Researcher: The target is a bacterial transcriptional regulator of the XRE family, possibly just one domain: MHDYDIRSKIGLRIKELRAERGVSQEEFANLIGMSRSYFGEVETGKRNVAAVNLEKIAKGLGVSLAEFFDSEFFGE

The starting design is an antibody Fv: VH: QVQLQESGPGLVEPSGTLSLTCAVSGGSIGSIQLYTWVRQTPGTGLEWIGEIFRAPVTYYNPSLKSRVTISVDKSKNQFSLKLSSVIAADTAAYYCARTELTGYSLAYWGQGTLVTVSS VL: DIQMTQSPSSLSASVGDRVSITCRASQNISDFLNWYQQKPGKAPKLLINARGENSSGVPSRVSGSGSGTDFTLTISSLQSEDFATYYCQQTFFEPQTFGQGTKVEIK

In silico complex, binder last:
Amino acid sequence: MHDYDIRSKIGLRIKELRAERGVSQEEFANLIGMSRSYFGEVETGKRNVAAVNLEKIAKGLGVSLAEFFDSEFFGE
Amino acid sequence: QVQLQESGPGLVEPSGTLSLTCAVSGGSIGSIQLYTWVRQTPGTGLEWIGEIFRAPVTYYNPSLKSRVTISVDKSKNQFSLKLSSVIAADTAAYYCARTELTGYSLAYWGQGTLVTVSS
Amino acid sequence: DIQMTQSPSSLSASVGDRVSITCRASQNISDFLNWYQQKPGKAPKLLINARGENSSGVPSRVSGSGSGTDFTLTISSLQSEDFATYYCQQTFFEPQTFGQGTKVEIK
């Protein structure tokens, strides 16, 4: 289906941080005012998330963008 | 090649705790892998219980979240399932599996173990 | 939760027949659908991943198609080893959910 590319890495990071907060996909999407379908596409890596929406997600997760990308998912 | 094997008691009393362990061989339980528990009840099919991405990051089926704990013992290369306050409906075959990071397919499965909640 | 509805629940077929099993999702799940085969007393076995790729050792007579809400597993020429129960699984929304299964029997 899907390459393990930057979109997938972003999705996995979101899934990881969301799980640390103990919130479901639906609860989190509602919290940040994002449709469940759009958030699902982002979290699964299907959607190339826009920077503004990524910032909204990071804020909802309680992390800065720097903290969001501080993960082995984005290392070489 | 990665192999998974479930172990634990096959009979649990109502209100007790179901406790299973999955031994992983041919690969290391690392920080970037998804290990999953699935169950299959007689006549109903398959149900995803939850998974552990890396210790302690876990994801649980909301229907079971209040009763389920999935954990990892890295020194033994094992992950575990505990389901508390069991009832007859928890009688099922329990499988451990490893989930691929893209697409989330369950590419590797244990043989499964039947757990019966008596009475 | 996303309800996955398989059709038919069972079917009878002969060696050499072409069979199709459908899986319908209650909401759009993009292309995040996996197919599994299960024989009695054994664990499920991955047949086709969400990329539409056959898993190792799965013959080309088994194929998957569809996206969105409607998905189909096709076995173009049934063989004796294909008599089993088949499950679809969506992985787009949490919790991941499976269809109720389709039993393919010899007749």

How does it sit?

Modeller: Every structure and binding outcome here is computed, not measured. Numbering is sequential along each chain; residues marked VH or VL are the antibody's, and the rest are the target's.

VH E51 forms a salt bridge with K15, while VH I32 and VH F53 rest against F73. VL F92 covers G40 and E41, and salt bridges join VL D31 to K46 and VL E94 to R18.

Researcher: Is complex formation favoured or disfavoured by R to N at VH position 54?

Modeller: Disfavoured, the predictions say. Arginine pairs with E16 and E72, despite the nearby positive charge of R13. Neutral asparagine cannot form those salt bridges, which may be why the mutant has no reliable placement.

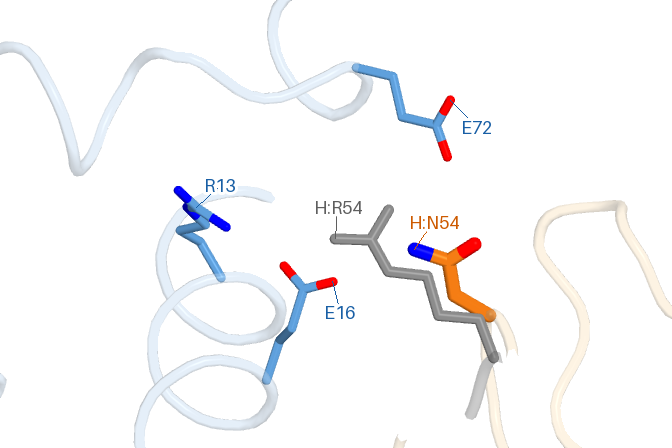
R to N at VH 54, overlaid on the earlier pose, with the old side chain gray, the new orange, and target R13, E16 and E72 blue. Throughout, dashed lines are the polar contacts of just the one model drawn; only those that persist from model to model count as bonds in the text.

Researcher: How would S to N at VL position 30 change the interaction?

Modeller: It is predicted to weaken it. Serine only grazes K46, and the mutant's pose is uncertain, so the contacts offer no explanation.

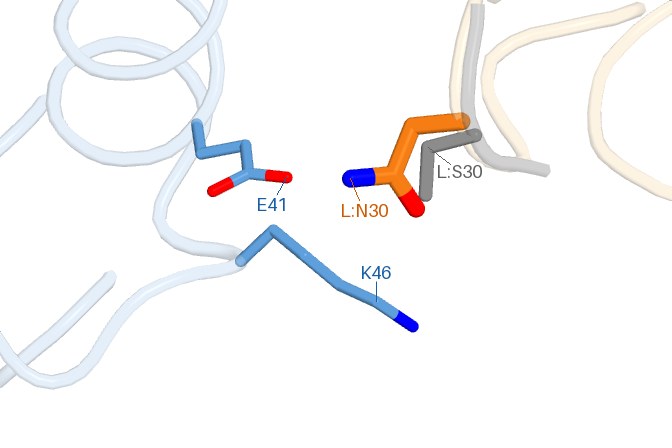
S to N at VL 30, overlaid on the earlier pose, with target E41 and K46.

Researcher: So if I introduce V to G at VH position 57, does binding go down?

Modeller: Yes, predicted binding drops. Valine lies against E16 and E20, whereas the mutant finds no convincing pose. Glycine removes that side chain and may loosen the loop. The starting design remains the incumbent.

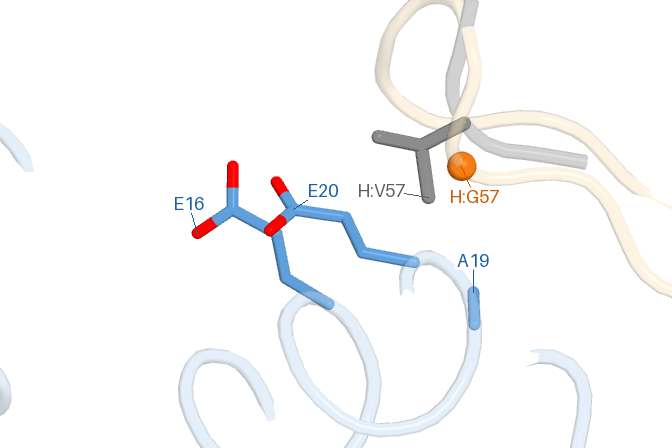
V to G at VH 57, with target E16, A19 and E20.

Researcher: Characterise the outcome of F to N at VL position 32 with F to L at VL position 92.

Modeller: Improved binding is predicted, and both mutations carry forward. VL F32 leaned on T44 and K46; asparagine keeps the K46 contact and hydrogen-bonds to E41 and K46, plausibly suiting this charged patch better. VL L92 still covers G40 and E41, adding S37 and a backbone hydrogen bond to Q25. VH F53 also reaches L12, and VH Y104 engages K15 and E43. Neither mutation can be credited alone.

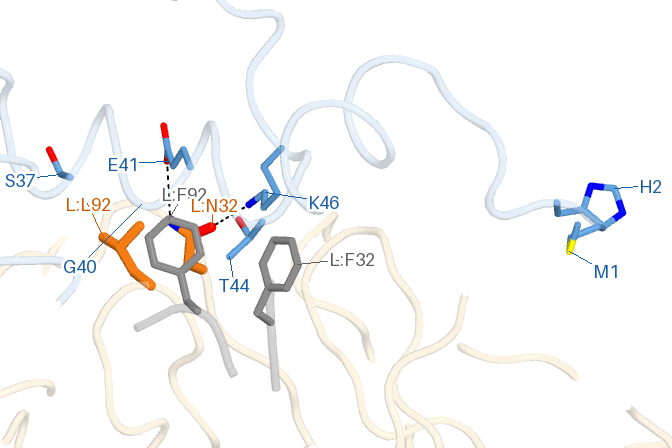
F to N at VL 32 and F to L at VL 92, with target S37, G40, E41, T44 and K46.

Researcher: If the incumbent acquires Y to F at VH position 59, which way would binding move?

Modeller: Upward, by prediction, so this mutant takes over. The ring stays against K15 and A19 but gives up its hydrogen bonds to the backbone of K15 and E16. Elsewhere, VL R51 pairs with D5 and VL N32 bonds to T44. Perhaps shedding the hydroxyl lets the interface settle differently.

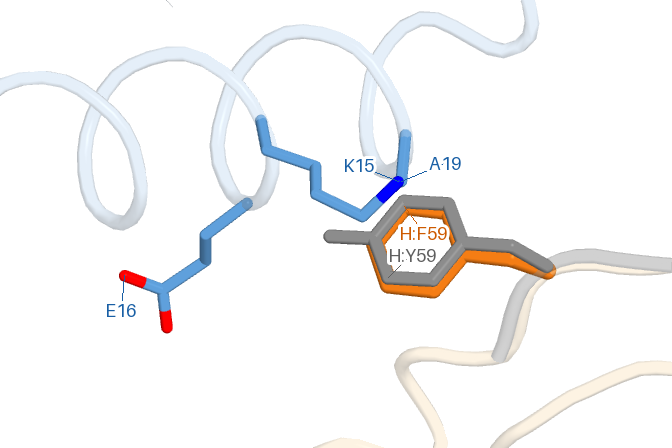
Y to F at VH 59, with target K15, E16 and A19.

Researcher: In this incumbent, does R to N at VH position 54 favour or disfavour the complex?

Modeller: It favours the modelled complex, and is kept. Asparagine trades the salt bridges for a hydrogen bond to E16 and packing against F73, and removes the positive charge near R13. VH L34 gains contact with L12, though VL N32 loses its T44 bond. The same mutation hurt earlier, so its value apparently depends on the intervening changes.

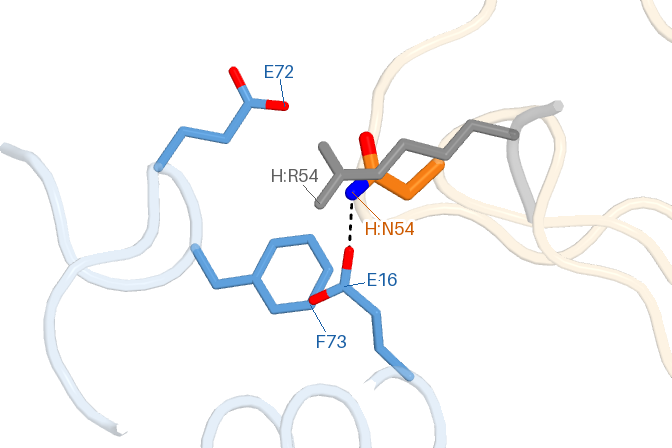
R to N at VH 54, with target E16, E72 and F73.

Researcher: How would F to Y at VH position 53, V to A at VH position 57 and L to H at VL position 92 change the interaction?

Modeller: They would weaken it greatly, according to the predictions. VH Y53 keeps L12 and F73 but loses K15 and E16, VH A57 scarcely reaches E16, and VH N54 loses its bond there. VL H92 retains leucine's contacts and adds a hydrogen bond to the S37 backbone. A looser hold around E16 is a plausible cause, though no mutation is isolated.

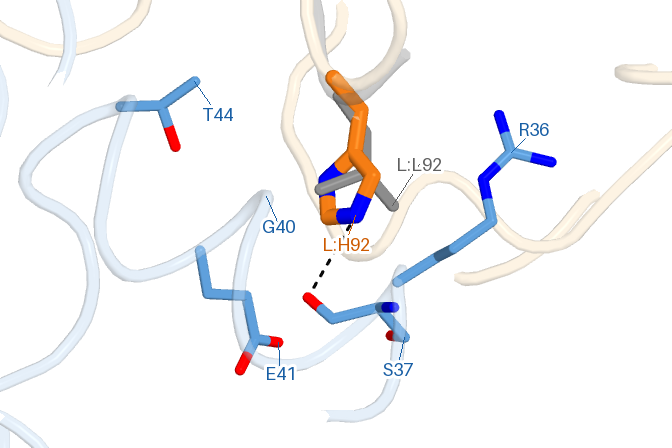
L to H at VL 92, with target S37, G40 and E41.

Researcher: Characterise the outcome of S to I at VH position 31, L to V at VH position 34 and T to N at VL position 91.

Modeller: Improved computed binding, making this the incumbent. VH I31 exchanges serine's hydrogen bond to E72 for packing against E72 and F73. VH V34 still meets L12, and VL N91, like threonine, only brushes T44. More nonpolar cover over F73 may help, but the mutations' effects cannot be separated.

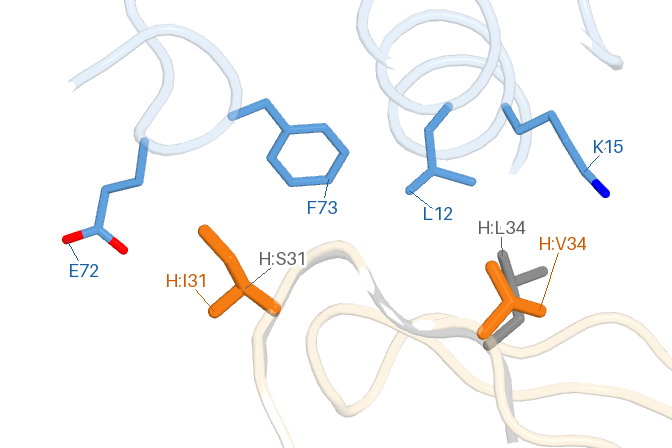
S to I at VH 31 and L to V at VH 34, with target L12, E72 and F73.

Researcher: Suppose the incumbent acquires N to L at VH position 54. Where does binding move?

Modeller: Downward, in the model. Asparagine held E16 and F73, while leucine makes no lasting contact, and VH I31 slips off F73 too. This spot seems to suit a side chain able to hydrogen-bond with the glutamate.

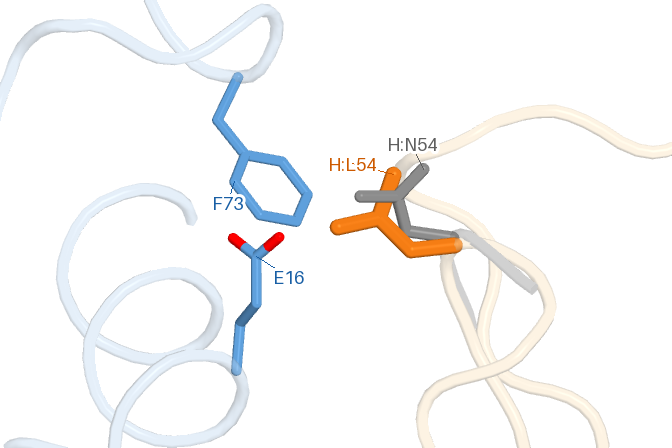
N to L at VH 54, with target E16 and F73.

Researcher: Is complex formation favoured or disfavoured by I to T at position 32, L to K at position 101 and Y to E at position 104, all in VH?

Modeller: Disfavoured, as computed. VH T32 keeps F73 but loses Y4 and L12. VH K101 only skims Y4 and S8, where leucine packed. VH E104 retains T44 but lacks tyrosine's hydrogen bond to K15. Together, these polar replacements probably cover the hydrophobic Y4 and L12 surface less well.

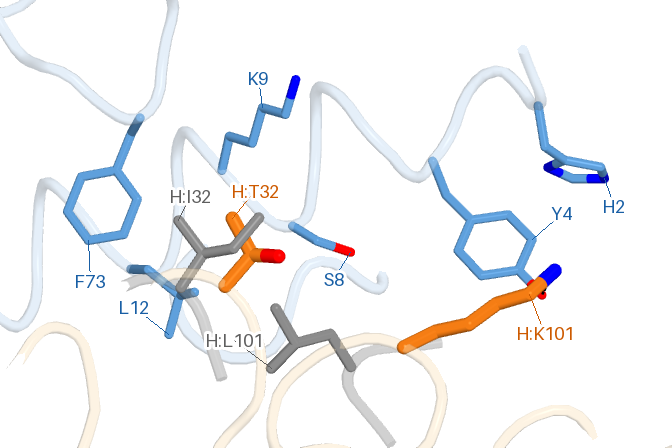
I to T at VH 32 and L to K at VH 101, with target Y4, S8, L12 and F73.

Researcher: How would F to M at VH position 53 with Y to F at VH position 108 change the interaction?

Modeller: They are expected to weaken it. Methionine keeps L12, K15 and E16 but misses F73, and VH V34 leaves L12. VH F108 loses tyrosine's faint touch on H2. A flexible chain may replace the VH F53 ring poorly, although either mutation could contribute.

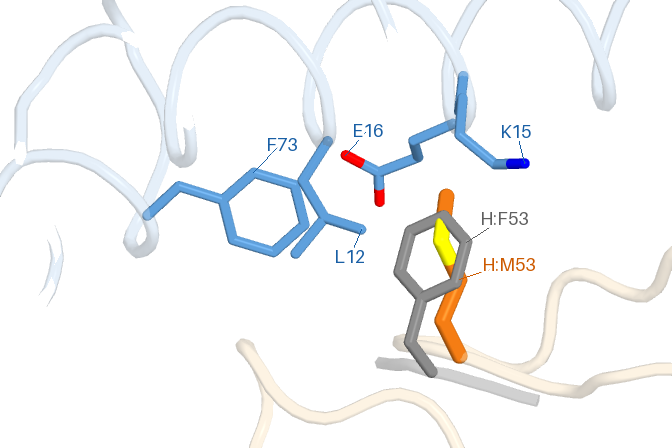
F to M at VH 53, with target L12, K15, E16 and F73.

Researcher: So if I introduce R to E at VL position 51, does binding go down?

Modeller: No, predicted binding holds about steady, and the incumbent stays. Arginine bonds to the G45 backbone but sits near the positive R7; glutamate merely grazes K46. Losing the bond and relieving the repulsion may cancel out.

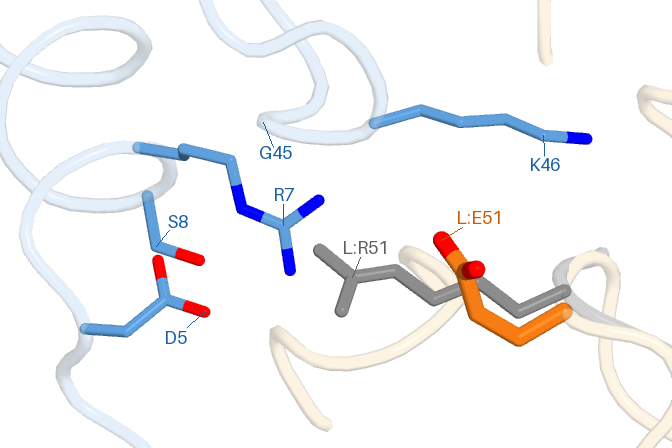
R to E at VL 51, with target R7, G45 and K46.

Researcher: Characterise the outcome of F to L at VH position 53, E to S at VH position 100 and R to T at VL position 51.

Modeller: Severely impaired binding is predicted. VH L53 loses E16, VH S100 gives up H2 and hardly reaches Y4, and VL T51 has no stable contact. Packing on F73, L12 and S8 also thins elsewhere. New VL hydrogen bonds to E41 and K46 apparently cannot compensate, but no single mutation can be blamed.

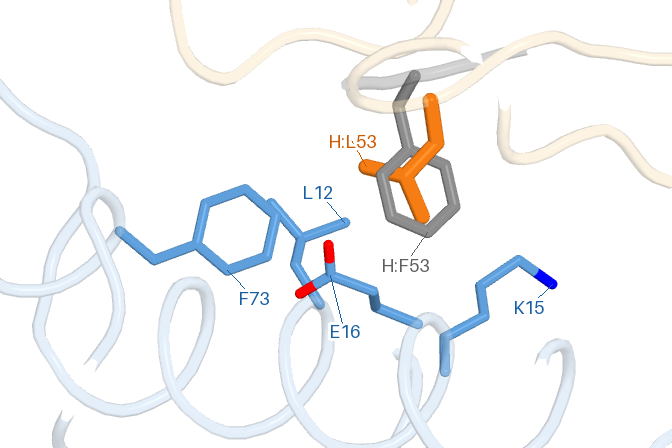
F to L at VH 53, with target L12, K15, E16 and F73.

Researcher: If the incumbent acquires L to T at VL position 92, which direction would binding take?

Modeller: Downward, the model suggests. Threonine preserves the Q25 bond and the G40 and E41 contacts but loses S37, perhaps because it is shorter. Farther away, VH V34 parts from L12 and VH Y104 loses its K15 bond.

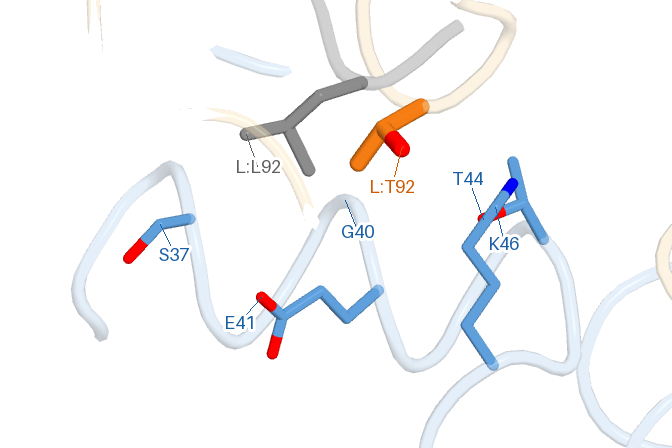
L to T at VL 92, with target S37, G40 and E41.

Researcher: Is complex formation favoured or disfavoured by R to I at VH position 98?

Modeller: Neither; predicted binding is essentially flat, so the incumbent stands. Arginine only just reaches Y4 and isoleucine makes no persistent contact, so there was probably little to lose.

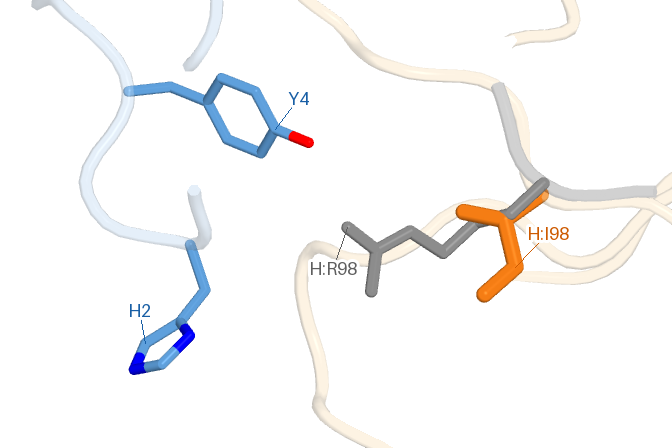
R to I at VH 98, with target H2 and Y4.

Researcher: Which design is best overall?

Modeller: This one, predicted to bind far better than the start: VH: QVQLQESGPGLVEPSGTLSLTCAVSGGSIGIIQVYTWVRQTPGTGLEWIGEIFNAPVTFYNPSLKSRVTISVDKSKNQFSLKLSSVIAADTAAYYCARTELTGYSLAYWGQGTLVTVSS VL: DIQMTQSPSSLSASVGDRVSITCRASQNISDNLNWYQQKPGKAPKLLINARGENSSGVPSRVSGSGSGTDFTLTISSLQSEDFATYYCQQNLFEPQTFGQGTKVEIK

It carries VH I31, V34, N54 and F59, plus VL N32, N91 and L92, and its interface is modelled with confidence.

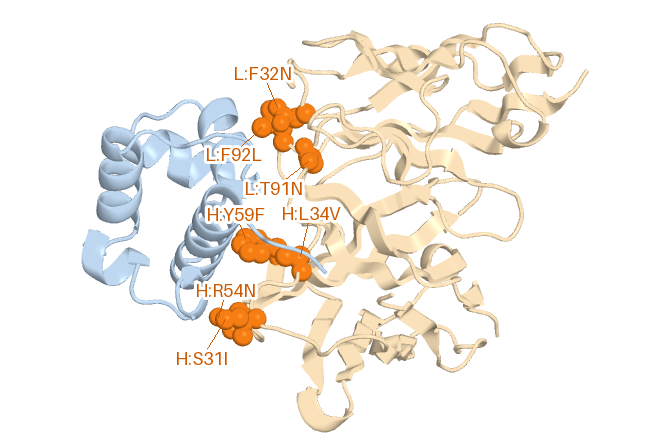
The final complex, with the target pale blue, the binder pale orange and side chains changed from the start as orange spheres.

Researcher: What does this target want from a binder?

Modeller: The predictions favour nonpolar cover over Y4, L12 and F73, supplied by VH I31, I32, V34, F53 and L101. Around K15 and E16 they favour phenylalanine at VH 59, valine at VH 57 and, once the earlier changes are present, asparagine at VH 54. They also favour a polar VL N32 beside E41 and K46, together with VL L92 reaching S37. Acidic VH E51, VL D31 and VL E94 keep their salt bridges, though their importance is untested.

Avoid glycine at VH 57, leucine at VH 54 and threonine at VL 92. Be wary of replacing VH F53, or of putting polar residues over Y4 and L12: every such mutant fares worse in the predictions, although each carries several mutations.